The DUF3240 domain-containing protein from Pseudomonadota poses a problem of mixed chemistry. Its strands place aliphatic and aromatic side chains among charged and hydroxyl-bearing ones, so a binder has to cover greasy surface without leaving polar groups buried and unpaired.

Target sequence: MPDVLLTLIMPDDIAQHVEDLLLSRPDLVPGFTVSAAEGHGSVVPLVEDTELVAGHAPRTVIRTVGPETAKREVLALIKREMPNANVFYWLIPIIEAKHI

Starting minibinder, 93 residues: DIIEIIAKRFGMSEEELENLVDEFAERNGASSDADVVIAKFESEEAKKEYIASLKEFGFGVAEDPNGITFLVEDNELLLIKDGYLFILEAARH

Nothing here was measured: the structures were predicted, and every binding outcome was inferred from them. The starting binder, which could not be placed reliably on the target, served as the initial working design, the one that each new design was built from and compared with.

The first design combined I38L and F59Y, and it outperformed the start in silico. A defined pose appeared, with binder L38, in the first strand, resting against target I95 and making backbone hydrogen bonds with target I95 and E96. The binder's loop residue Y59 lay on target V61 and hydrogen-bonded to target R63, a setting that suits a ring tipped with a hydroxyl. Neither replacement was tested alone, and both were kept.

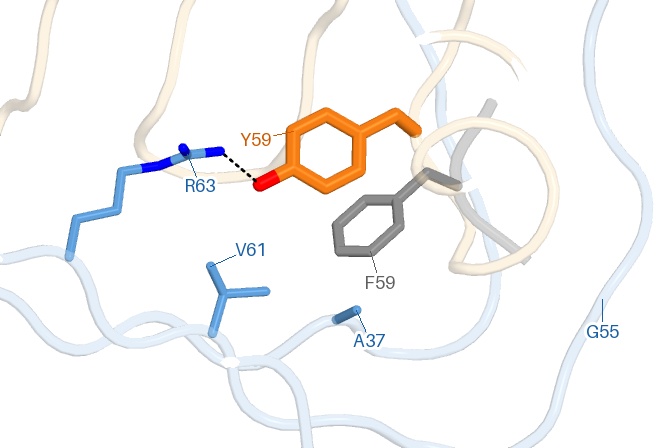
F59Y near target A37, G55, V61 and R63, with the old side chain in gray, the new one in orange and target residues in blue. Dashes in these pictures mark polar contacts in a single prediction; the text counts only contacts that most of the models share.

F24W with L38Q was predicted to weaken binding. Binder F24, in the second helix, had leaned on target L46, and binder L38 on target I95, but now no dependable pose emerged. The bulkier ring or the polar amide beside an isoleucine could have been responsible.

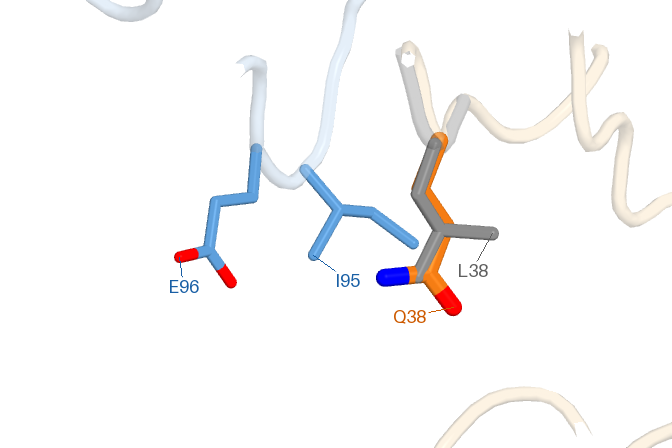
L38Q with target I95 and E96.

E23L, also in the second helix, underperformed the working design in silico. The glutamate had only grazed target P45 and L46, yet with leucine the binder's placement became uncertain. Such slight contacts do not explain the loss.

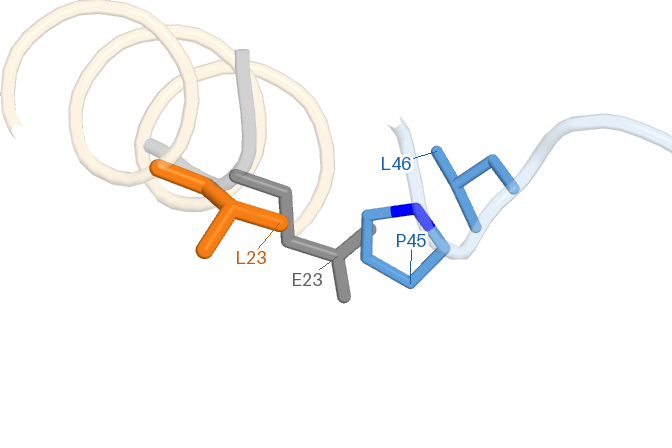
E23L beside target P45 and L46.

Pairing S53A with R92N left predicted binding about the same, and neither was kept. In the binder's third helix, alanine met target W90 as serine had, suggesting that the hydroxyl was dispensable. The binder's loop residue R92 had merely brushed target T33, and asparagine found no lasting partner.

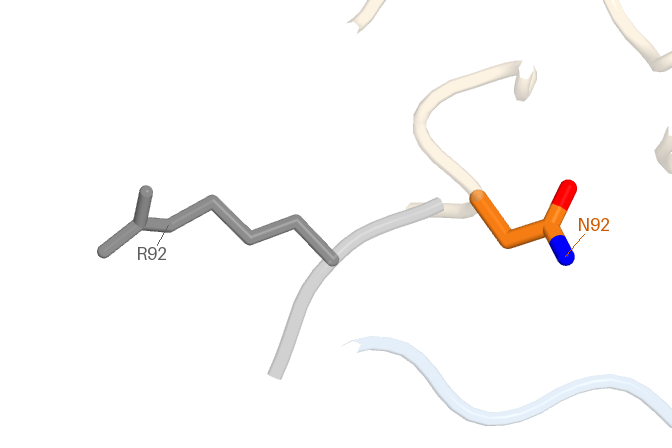
R92N, with the old binder laid onto the new pose and no target residue near enough to draw.

L54M and E56A, both in the third helix, were together predicted to strengthen binding. Binder L54 had scarcely reached target I9 and R63, whereas methionine settled against target I9 and W90, perhaps because its longer, flexible chain fitted that hydrophobic patch. Alanine gave up a faint contact with target H56. Elsewhere, binder E73 gained hydrogen bonds to the backbone of target E38 and G39. The pair entered the working design with the credit undivided.

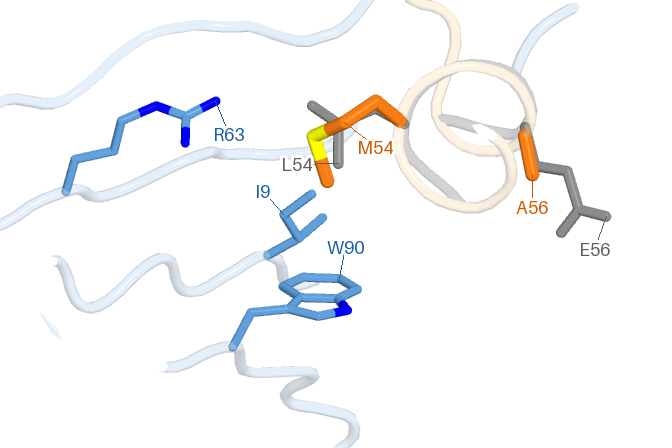
L54M and E56A with target I9, R63 and W90.

S53N made no appreciable difference in silico and was set aside. Asparagine lay against target W90, as serine and alanine had, so this position appeared to accept several small side chains.

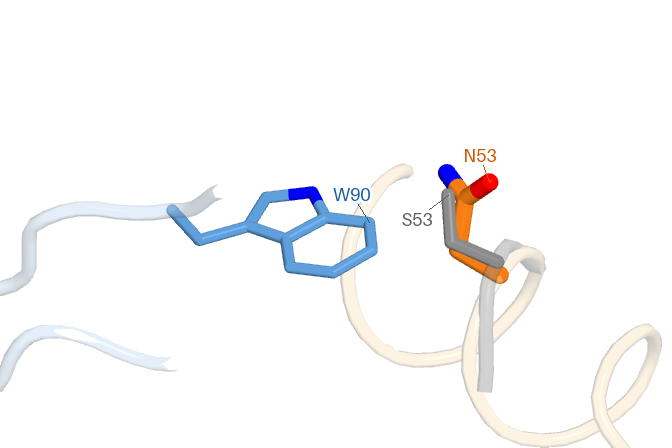
S53N beside target W90.

A design carrying A62L and R92N ran level with the working design in silico and was not adopted. Binder A62, in the second strand, had touched target V47, and binder R92 had by now come to rest on target V34. Neither new residue held a steady contact, which suggested that the old ones contributed little.

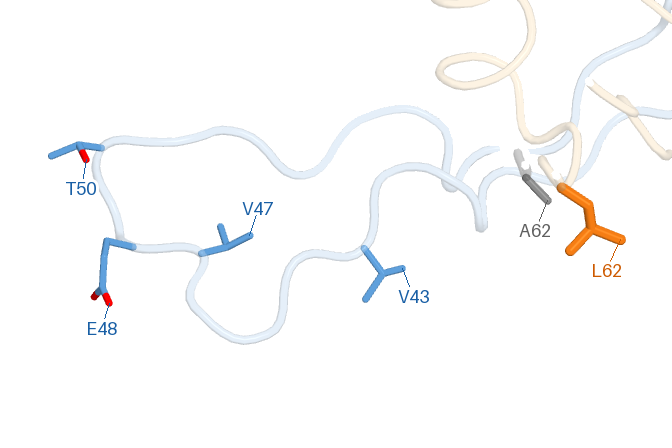
A62L with target V43, V47, E48 and T50.

With I87L, in the fifth strand, the binder outperformed the working design in silico. Isoleucine had contacted target R63, and leucine reached target L5 as well. Moving the branch point outward probably improved the fit at no cost in hydrophobicity. Binder A39 also gained contact with target I92, and binder V61 a backbone hydrogen bond with target E51. The replacement was carried forward.

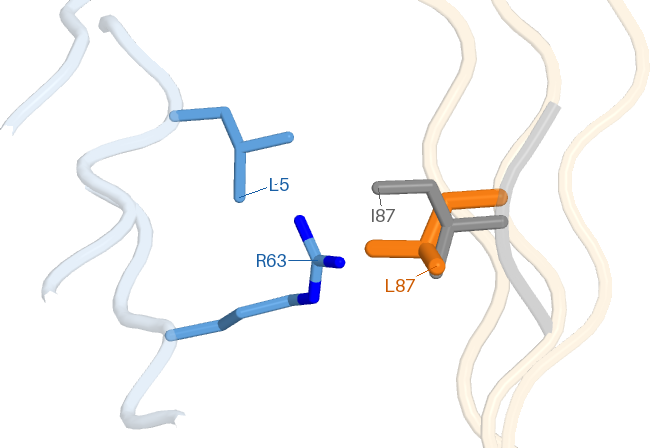
I87L with target L5 and R63.

D33Y plus F57S was predicted to weaken binding greatly. Binder F57, in the third helix, had nestled among target I9, R59, F88 and W90. Serine retained only R59, and binder M54 lost target W90 too. At loop position 33, tyrosine traded contact with target H99 for a glancing one with I100. Removing the ring from a largely hydrophobic cluster seemed the likelier cause, though it was not isolated.

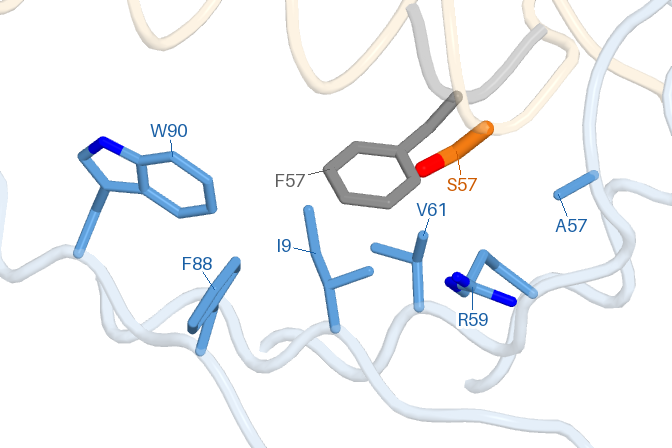
F57S with target I9, A57, R59, V61, F88 and W90.

The combination of V36L and V61L underperformed in silico. In the binder's first strand, L36 kept the backbone hydrogen bond with target K98 and the contact with I100, but no longer packed against K98. In the second strand, binder L61 lost the backbone bond to target E51, and other binder residues let go of target V43 and V47. The longer side chains may have disturbed how the strands sat.

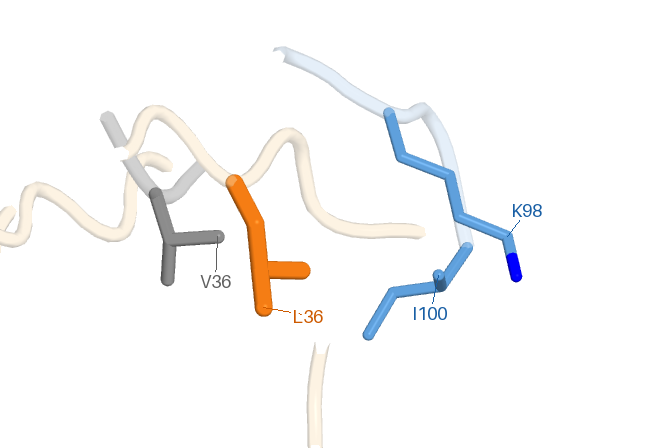
V36L, from the paired design, with target K98 and I100.

On its own, V36L underperformed in silico by a wide margin. Valine had been seated against target K98 and I100, but with leucine the complex had no trustworthy pose. One extra methylene was thus costly in this background, and the contacts do not show why the loss was milder alongside V61L.

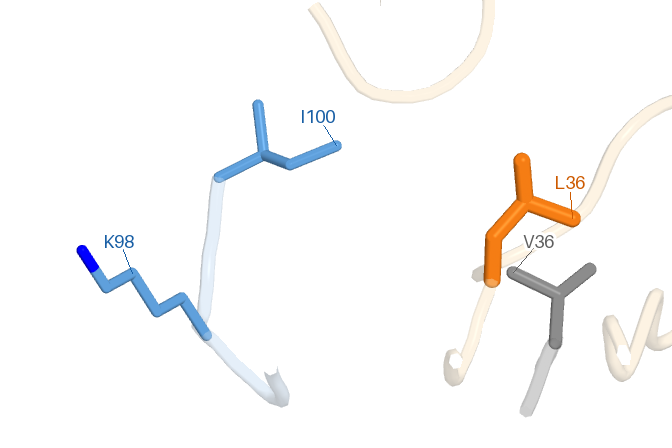
V36L alone, with target K98 and I100.

V37N and A56L together were predicted to weaken binding severely. Binder V37, in the first strand, had rested on target I94, while binder A56 had made a hydrogen bond through its backbone to target H56. No reliable pose remained. An amide on a hydrophobic surface was a plausible cause, as was added bulk in the third helix.

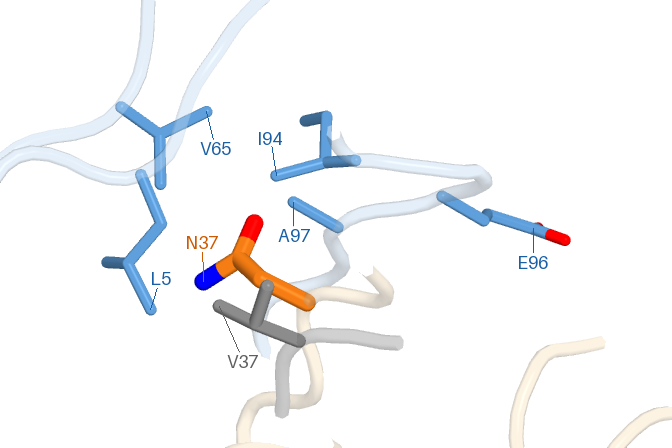
V37N, laid onto the earlier design's pose, with target L5, V65, I94, E96 and A97.

Combining V61A with E76R gave a design that badly underperformed in silico. Binder E76, in the fourth strand, had formed a salt bridge with target R63. Arginine hydrogen-bonded to target T33 and S35 but brought a positive charge next to R63, and binder Y59 lost its hydrogen bond to that residue. Repulsion probably contributed, although binder A61 also lost the backbone bond with target E51.

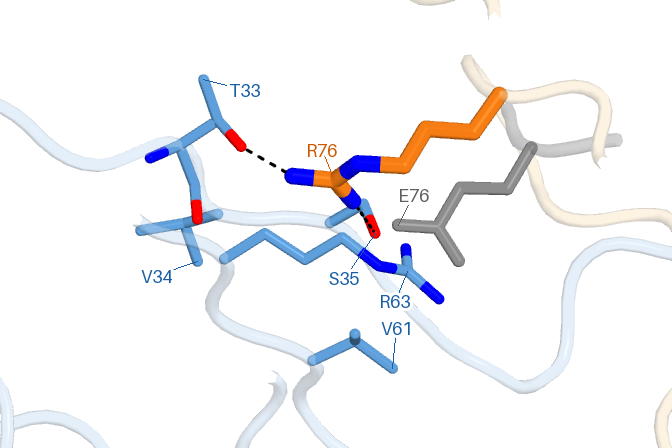
E76R with target T33, V34, S35, V61 and R63.

Predicted binding hardly moved with D33N, which was not retained. The loop aspartate had lain against target H99, while asparagine only skimmed target I100. Neither that contact nor the charge seemed essential, which added to the suspicion that F57S had caused the loss seen alongside D33Y.

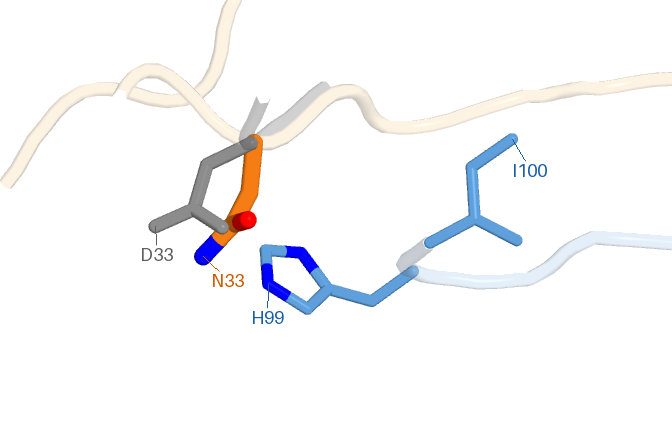
D33N near target H99 and I100.

V36L joined with E73G was predicted to strengthen binding, and both entered the working design. Binder L36 again kept its backbone bond with target K98 and packed only against I100. The binder's loop residue E73 had touched target A37 and hydrogen-bonded to the backbone of E38 and G39, whereas glycine barely met that stretch. However, neighbouring binder D74 gained a backbone bond with target A36, binder F24 reached target V43, and binder Y59 reached target V61. Since V36L alone had fared so poorly, E73G made the difference in this background, possibly by letting the loop bend into a better fit.

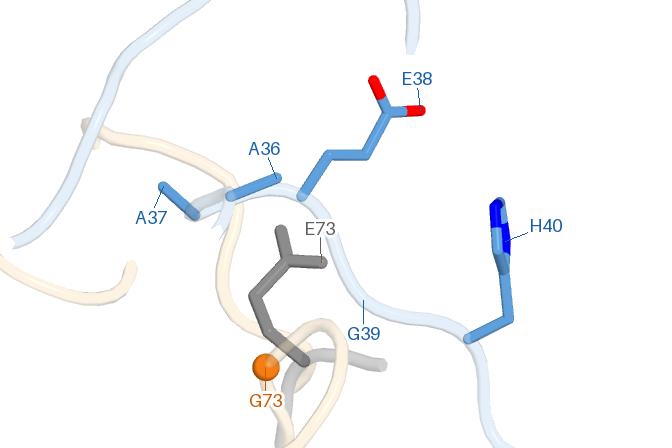
E73G with target A36, A37, E38, G39 and H40.

The design with E23D and L38K fell far short of the working design in silico. Binder E23 had contacted target P45, and binder L38 target I95, but the variant could not be positioned with confidence. Lysine, like glutamine earlier, may have been a poor neighbour for that isoleucine, though both came with a second replacement.

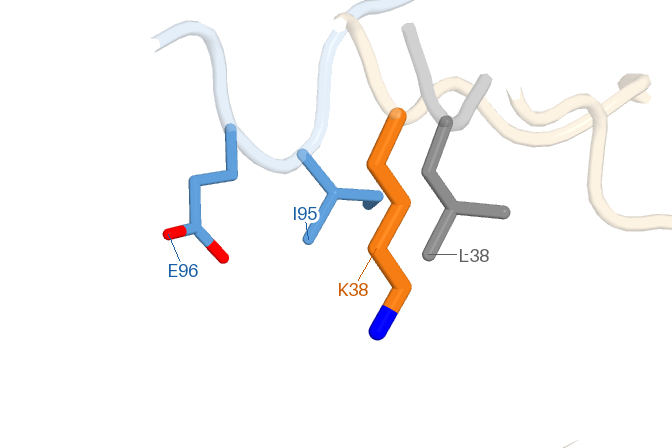
L38K with target I95 and E96.

I2K, in the first helix, and F24L, in the second, were jointly predicted to weaken binding. Binder I2 had lain across target E96 and K98. Lysine formed a salt bridge with E96 but lost K98, while binder L24 still touched target V43. An exposed ion pair may not have repaid the lost packing, or the missing ring may have mattered.

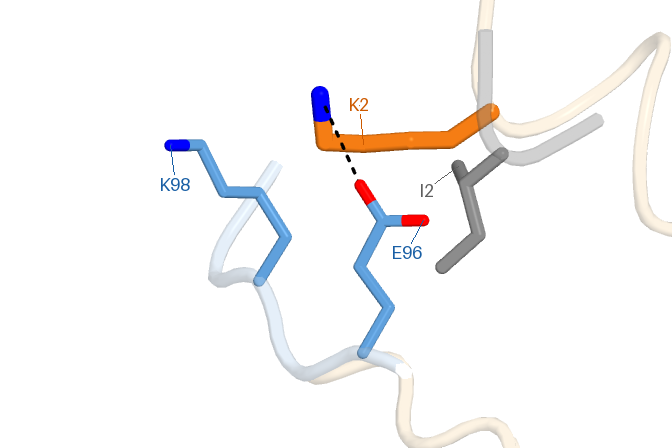
I2K beside target E96 and K98.

Y59D underperformed heavily in silico. The tyrosine had covered target A37 and V61 while hydrogen-bonding to target R63. Despite its complementary charge, aspartate made no salt bridge with R63 and bonded to the backbone of target E38 instead. It probably lacked both the reach and the nonpolar surface of the ring.

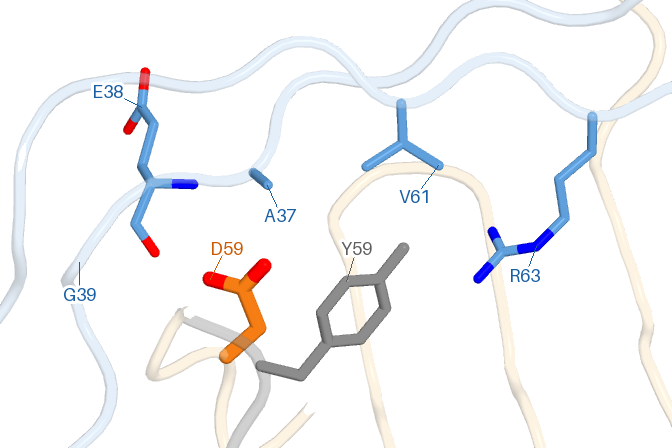
Y59D with target A37, E38, G39, V61 and R63.

I2V with Y59G was predicted to weaken binding sharply. Valine preserved the contacts with target E96 and K98, but glycine abandoned target A37, V61 and R63, only brushing V53 and G55, and the pose shifted. Together with Y59D, this pointed to the missing tyrosine, although I2V was not tested separately.

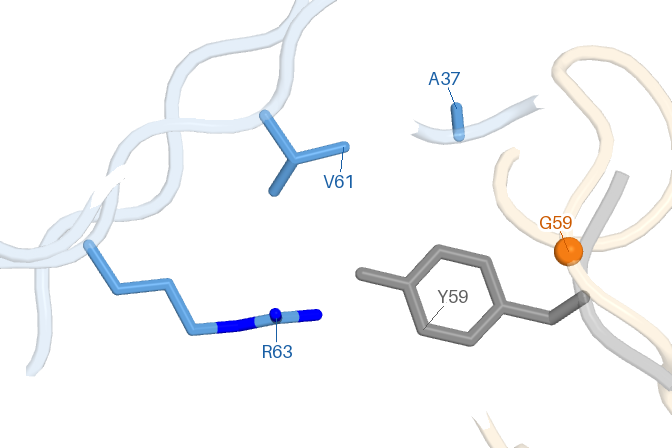
Y59G with target A37, V61 and R63.

The best design overall carried V36L, I38L, L54M, E56A, F59Y, E73G and I87L. It far outperformed the start in silico and had a confidently predicted interface.

Its sequence: DIIEIIAKRFGMSEEELENLVDEFAERNGASSDADLVLAKFESEEAKKEYIASMKAFGYGVAEDPNGITFLVGDNELLLIKDGYLFLLEAARH

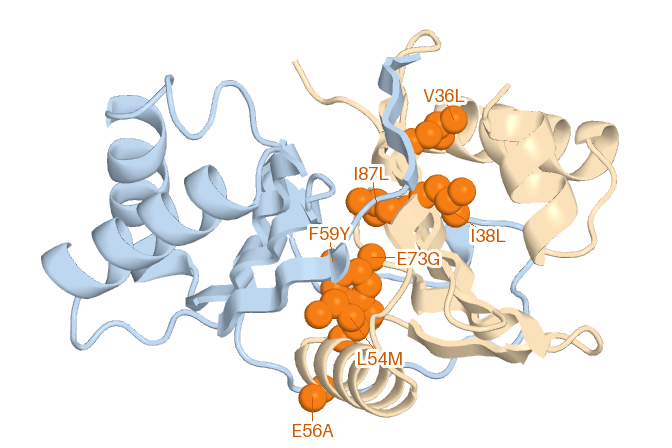
The whole final complex, with the target in pale blue, the binder in pale orange and side chains that differ from the start as orange spheres.

The predictions favored a binder whose first strand paired through its backbone with the target's edge from P93 to I100, with aliphatic residues at binder positions 37 and 38 covering target I94 and I95. They favored a flexible hydrophobe at binder position 54 and an aromatic ring at 57 over target I9 and W90. Around target R63, the preferred binder residues were a tyrosine at 59 that both packed and hydrogen-bonded, an acid at 76 for the salt bridge, and a leucine at 87 that also reached target L5.

Binder positions 33, 53, 62 and 92 each tolerated change. The changes to avoid, several known only from paired replacements, were small residues at 57 or 59, polar ones at 37 or 38, leucine at 23 and a positive charge at 76. Leucine at 36 was favored only alongside glycine at 73, so those two are best carried together.